The target is a DUF6922 domain-containing protein from Candidatus Beckwithbacteria.

Target sequence: MIPKHLPKKFYKFFWDTPLEQLNLDTHRRYVAERLLENGNVESVVWLKKTFGKDFIIGIVKTSRSISRKTANFFHNIYNIPKEEILCFQEDFRQKHRQIWID

Starting nanobody, numbered sequentially: QVQLQESGGGLVQAGGSLRLSCAASGNNVKKYSMGWYRQAPGKERELVAGISYYRITNYADSVKGRFTISRDNAKNTVYLQMNSLKPEDTAVYYCAVHVPRPGSIPGTDLYWGQGTQVTVSS

In silico complex, binder last:
Amino acid sequence: MIPKHLPKKFYKFFWDTPLEQLNLDTHRRYVAERLLENGNVESVVWLKKTFGKDFIIGIVKTSRSISRKTANFFHNIYNIPKEEILCFQEDFRQKHRQIWID
Amino acid sequence: QVQLQESGGGLVQAGGSLRLSCAASGNNVKKYSMGWYRQAPGKERELVAGISYYRITNYADSVKGRFTISRDNAKNTVYLQMNSLKPEDTAVYYCAVHVPRPGSIPGTDLYWGQGTQVTVSS
Repeated sequence: MIPKHLPKKFYKFFWDTPLEQLNLDTHRRYVAERLLENGNVESVVWLKKTFGKDFIIGIVKTSRSISRKTANFFHNIYNIPKEEILCFQEDFRQKHRQIWID
Repeated sequence: QVQLQESGGGLVQAGGSLRLSCAASGNNVKKYSMGWYRQAPGKERELVAGISYYRITNYADSVKGRFTISRDNAKNTVYLQMNSLKPEDTAVYYCAVHVPRPGSIPGTDLYWGQGTQVTVSS
């Protein structure tokens, strides 16, 4: 069951978000990406309890918004093959590099 | 549309203090989150401290306990009190405002100030 509100102890990870417009169901990808990238252990445990492990694995595989460091951490934790993780693909990395350089 | 005016940078000895100010103007800036970022030569720009309209704060680990972000919503101004400054804090400090993208919740766009130099000498 998805709670109506983000726990207040995690508000600091969303200081730049208009929280009054945040819906945990429709914006679950955004919430997950933010907590995986910027959260703490407690927030990742909450993600797993709230949305399930398979959801987290899916985010790690497909996210364009998490760092290689974050992807590598969860690759090791959940034994996700690196070839299944988008941010490790050569084409994805080159596109991100061009955007960042310019 | 959005304009940011930073002030308060300068040269200070290690252990000293500075107070940065950033005034925001433009349409619809009153309720947006604001933050201070910094960039040292040859390094990526990094978040130092952020604050929402409702005063929810976030701090980089390297500045916790030493820096305090605050805001005056009536003036659309955010402040960074920097205490116990270290040479490692030397950087250009940028104010930013986080503007929600229309129709694309929960994303935001960043609008940057010109930056103010902070130099901490040993």

All structures and binding effects described here are computed, not measured.

The first mutant combines K30S, M34F and N58D. Binder K30 has no steady contact, M34 grazes target W15, and N58 in CDR2 lies against W15 while hydrogen-bonding to the target K12 backbone. The predicted effect is negative, and the starting design remains the incumbent. No reliable pose emerges, leaving the responsible substitution unidentified.

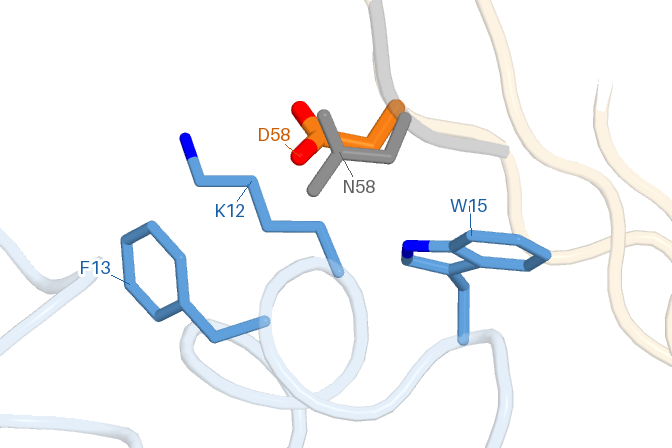
N58D overlaid on the earlier pose near target K12, F13 and W15, with the old side chain gray, the new orange and the target blue. In every panel, a dashed line is a polar contact in that particular model; the text goes by what most predictions agree on, which may be fewer bonds.

Next come S52T, T57D, N58D and P106Y. Binder S52 and T57 brush target W15 and K12, respectively, N58 engages both, and P106 in CDR3 rests on target H27 and Y30. This mutant underperforms in silico and is dropped. Its placement is uncertain, although tyrosine may be too bulky for the proline's site.

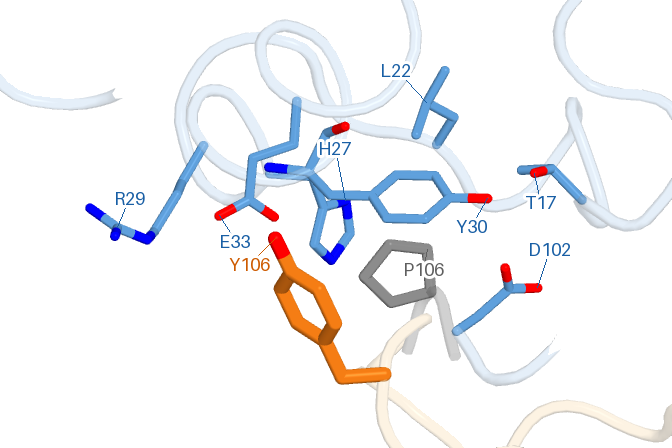
P106Y with target residues including L22, H27 and Y30.

S33R, G50W and P106F alter a CDR1 serine that contacts target W15 and D16 and hydrogen-bonds to the W15 backbone, a glycine bordering W15, and the proline on H27 and Y30. The modelled interface deteriorates, so the incumbent stays. All three side chains grow, making crowding plausible, but no dependable pose confirms it.

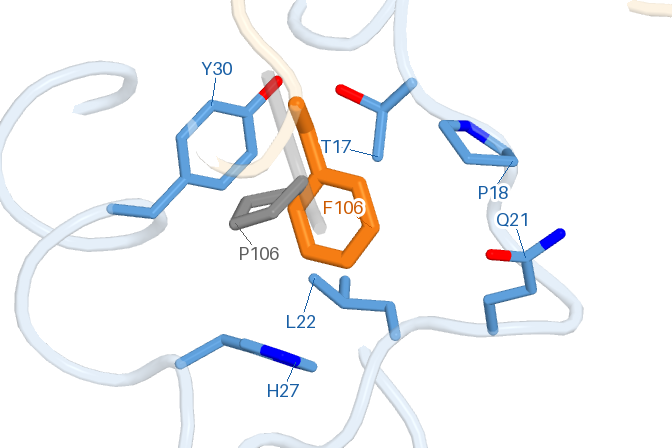
P106F with target residues including Q21, H27 and Y30.

In the mutant G35V, I51Y, N58Q and I105F, the first two sites skim target W15, N58 bonds to the K12 backbone, and I105 sits against target Q21 and H27. The set is predicted to weaken binding and is discarded. The added bulk may fit poorly, though the complex is too uncertain to show where.

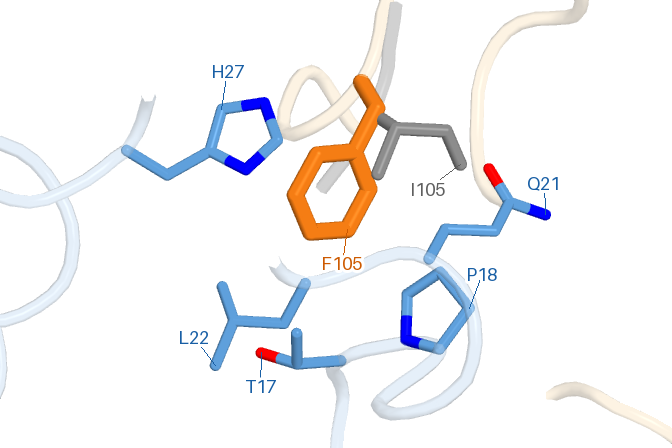
I105F with target T17, P18, Q21, L22 and H27.

S33D, N58H and P106S replace both residues that hydrogen-bond to the target backbone, at W15 and K12, plus the proline on H27 and Y30. The predicted effect is negative, and none is kept. Without a trustworthy pose, repulsion between binder D33 and target D16 is only a possible explanation.

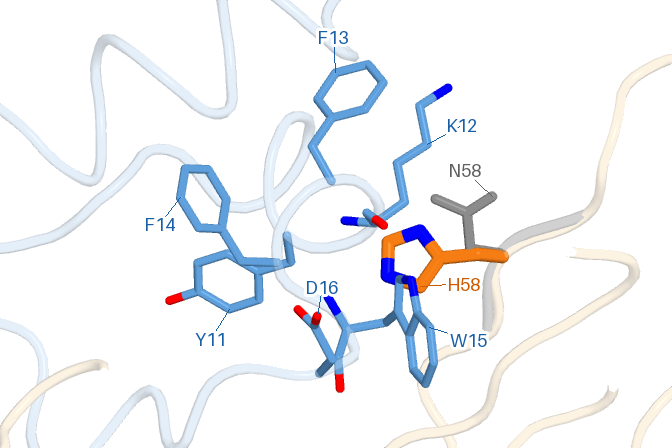
N58H overlaid on the earlier pose, with target residues including K12 and W15.

Another mutant carries S33A, M34F, I56W and P106G. Beforehand, binder S33 contacts target W15 and D16, M34 grazes W15, I56 lies on Y11 and W15, and P106 meets H27 and Y30. The modelled interface improves, making this the incumbent. Binder A33 retains its packing without the hydrogen bond, F34 remains marginal, W56 keeps only target Y11, and G106 just reaches Y30. Meanwhile, binder S52 settles against target W15, and I105 gains T17 and P18. Glycine may let CDR3 seat I105 more fully, but no substitution can be credited alone.

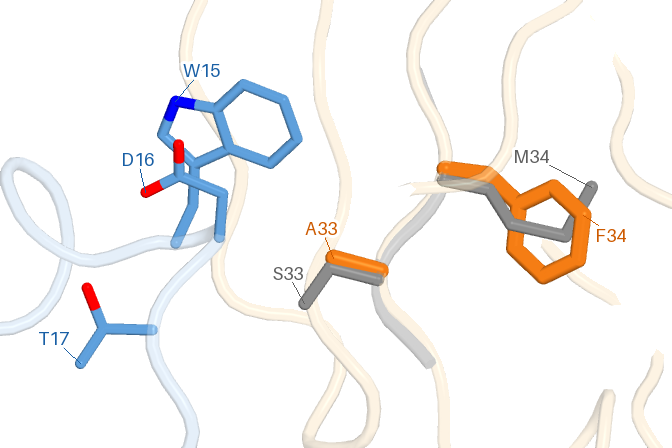
S33A and M34F with target W15, D16 and T17.

Y54F, P100T and G106A follow. Binder Y54 and G106 lightly touch target E20 and Y30, respectively, while P100 rests on target P18. The mutant markedly underperforms in silico and is rejected. No credible pose results; exchanging both a proline and a glycine could reshape CDR3.

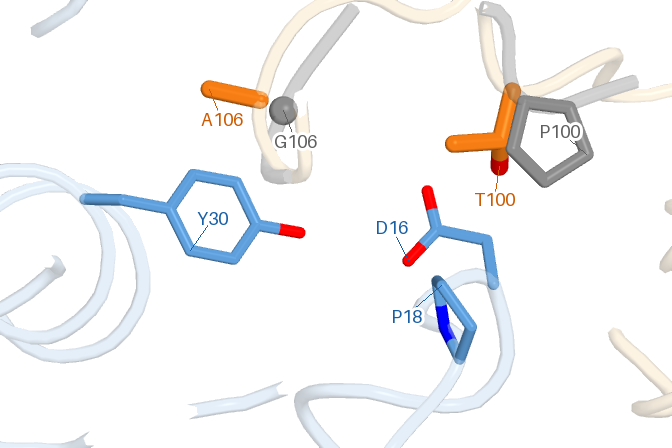
P100T and G106A with target D16, P18 and Y30.

Y53S and S104E change residues without steady target contacts, while the accompanying T108N changes one that brushes target D16. Together they are predicted to strengthen binding, and all enter the incumbent. Binder N108 now hydrogen-bonds to the D16 backbone, whereas S53 and E104 still lack steady partners. The amide's new bond is a plausible cause, though it is not tested separately.

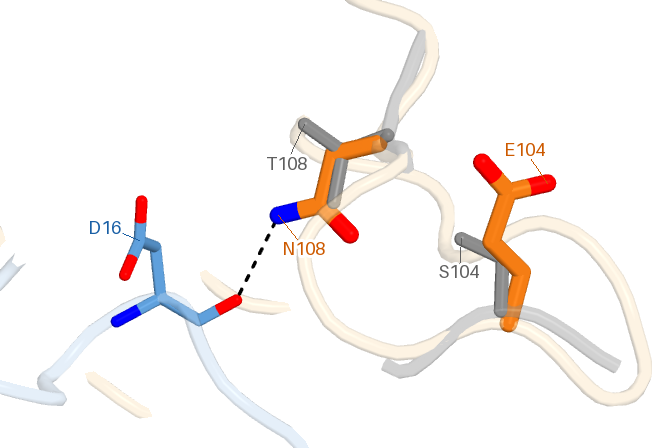
T108N and S104E with target D16.

The mutant F34L, I51M, S52A and N108S alters two residues at the fringe of target W15, the serine packed against it, and the asparagine bonded to D16. The modelled interface deteriorates sharply, leaving the incumbent in place. The pose is unresolved, but serine at 108 may be too short to reach the target backbone.

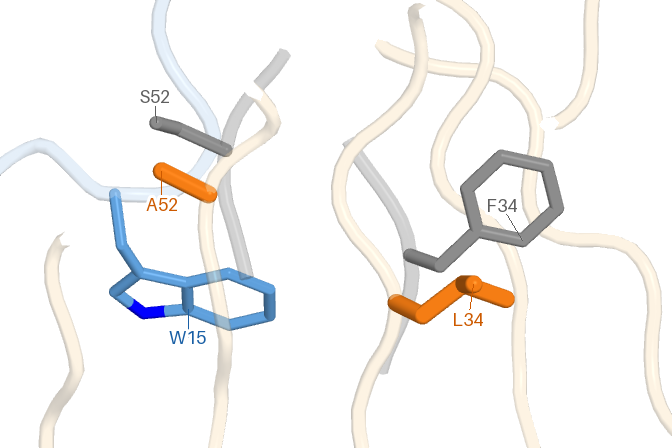
S52A and F34L with target W15.

F34L recurs with S52D and G106F, at sites that respectively graze target W15, lie against W15 and brush Y30. The predicted effect is strongly negative, and the set is abandoned. A charge beside the indole or a ring replacing glycine could be costly, although no reliable structure distinguishes these possibilities.

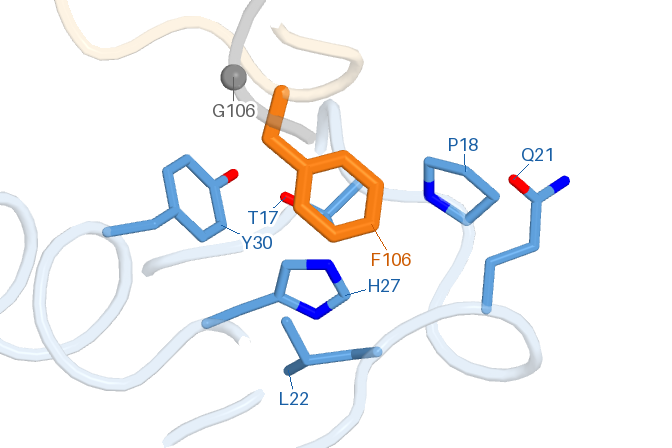
G106F with target residues including L22, H27 and Y30.

A33V, S52F, P100L and I105L all involve packing residues. Binder A33 meets target W15 and D16, S52 meets W15, P100 meets P18, and I105 spans T17, P18, Q21, L22, H27 and Y30. This mutant is predicted to weaken binding greatly and is not retained. It cannot be placed with confidence, suggesting that hydrophobicity alone does not replace a matching shape.

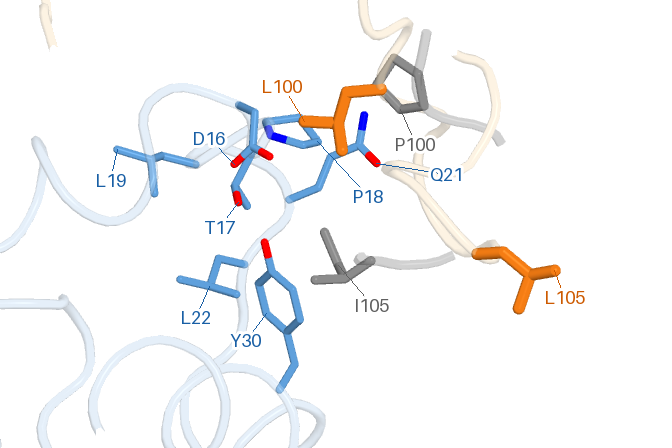
I105L and P100L overlaid on the earlier pose, with target residues including P18, Q21 and Y30.

F34P, G35T and N108Q replace two residues bordering target W15 and the asparagine bonded to the D16 backbone. The mutant underperforms in silico, so the incumbent stands. Binder T35 nevertheless packs against and hydrogen-bonds to target W15, and Q108 bonds to both the D16 backbone and Y30. Binder E44 gains target S67 and R68, and N58 gains packing on K12, but H98 loses W15 and I105 loses L22. That lost packing, or strain from P34, which still only skims W15, may outweigh the extra bonds.

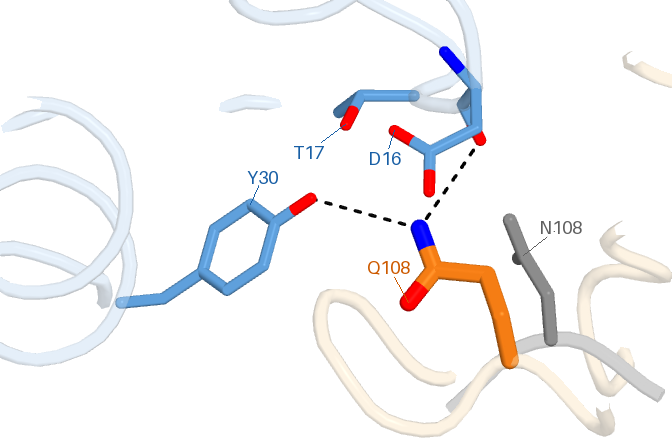
N108Q with target D16, T17 and Y30.

With A33G, Y54E, P100S and G106A, the affected contacts are packing on target W15 and D16, a light touch on E20, packing on P18 and a light touch on Y30. The predicted effect is heavily negative, and nothing carries forward. No convincing pose is found; lost nonpolar surface at 33 and 100, or an acid near target E20, might contribute.

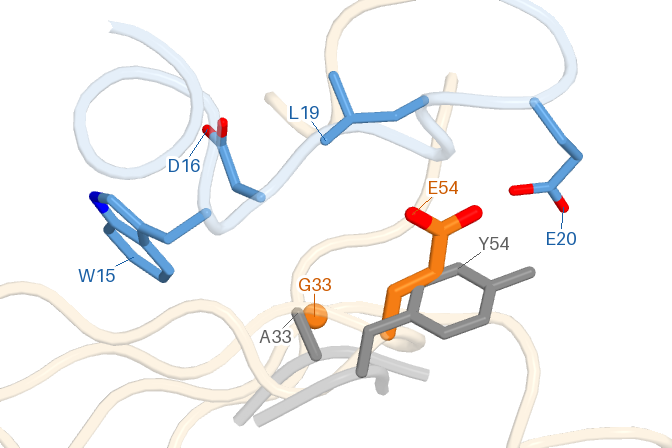
A33G and Y54E with target W15, D16, L19 and E20.

F34M, G35F and G106M modify two marginal neighbors of target W15 and one of Y30. The modelled interface deteriorates severely, and the incumbent is unchanged. Although the geometry is uncertain, the two glycines may provide clearance or backbone freedom that large side chains remove.

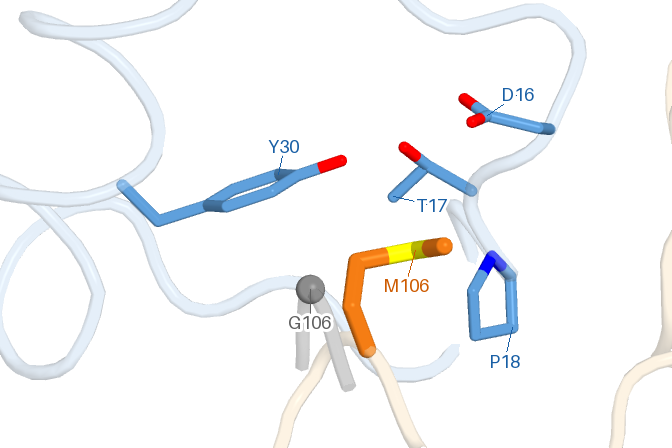
G106M with target D16, T17, P18 and Y30.

Y54T, N58D and G107R come next. Binder Y54 brushes target E20, N58 at this stage only packs against W15, and G107 has no steady partner. The mutant outperforms the incumbent in silico by a wide margin and replaces it. Binder T54 and R107 make no steady contacts, and D58 only skims target K12, F13 and W15, so contacts do not explain the gain. Attraction between D58 and target K12 is conceivable, but N58D also appears in two unfavorable mutants, so any benefit would depend on context.

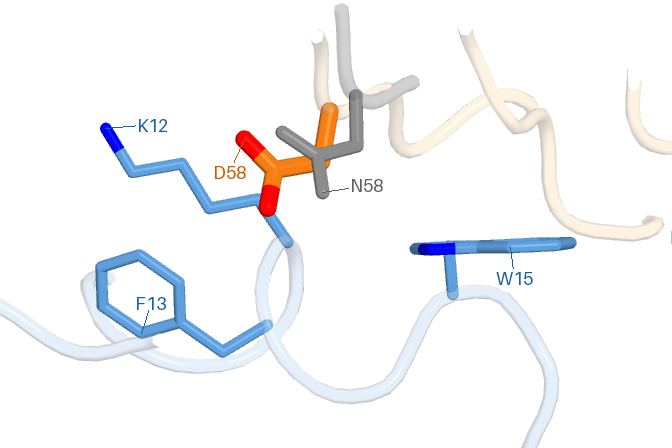
N58D with target K12, F13 and W15.

G35E, I51E and N108Q change two residues at the edge of target W15 and the one bonded to D16. They are predicted to weaken binding substantially and are set aside. No pose is dependable, but positions 35 and 51 are typically sheltered in nanobodies, where charges would be costly.

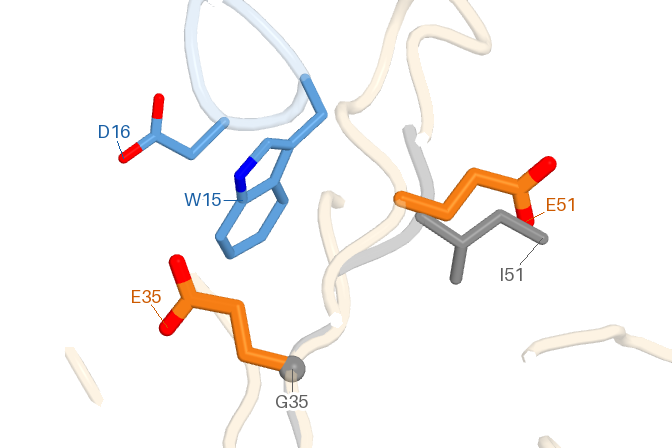
G35E and I51E overlaid on the earlier pose, with target W15 and D16.

D58N, H98Y and P100S affect the aspartate near target K12, the histidine against W15 and D16, and the proline on P18. The predicted effect is strongly negative, and the incumbent is kept. The binder's placement is unclear; disturbed CDR3 packing and removal of the charge at 58 are both candidates.

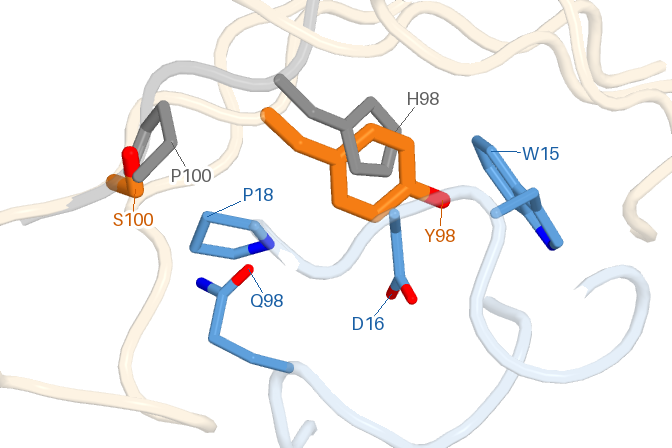
H98Y and P100S with target W15, D16, P18 and Q98.

The best design overall carries S33A, M34F, Y53S, Y54T, I56W, N58D, S104E, P106G, G107R and T108N. It far outperforms the start in silico, with a moderately confident interface.

Final sequence: QVQLQESGGGLVQAGGSLRLSCAASGNNVKKYAFGWYRQAPGKERELVAGISSTRWTDYADSVKGRFTISRDNAKNTVYLQMNSLKPEDTAVYYCAVHVPRPGEIGRNDLYWGQGTQVTVSS

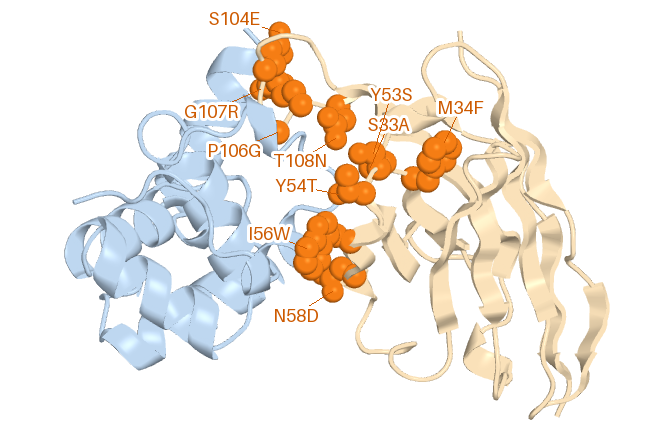
The final complex, with the target pale blue, the binder pale orange and side chains differing from the start as orange spheres.

The predictions favor a binder that grips the target loop from W15 to P18. Small A33 and S52, framework L47 and CDR3 H98 surround target W15, with A33 and H98 also contacting D16. Aromatic W56 covers target Y11, P100 meets P18, and branched, nonpolar I105 spans T17, P18, Q21, H27 and Y30. An asparagine at binder position 108 supplies a hydrogen bond to the target D16 backbone. Because substitutions are always tested in groups, individual preferences remain inferences. The predictions favor keeping glycine at binder positions 35 and 106 and proline at 100, avoiding bulk or charge at 33, 35 and 52, and preserving the packing around target W15 over adding hydrogen bonds.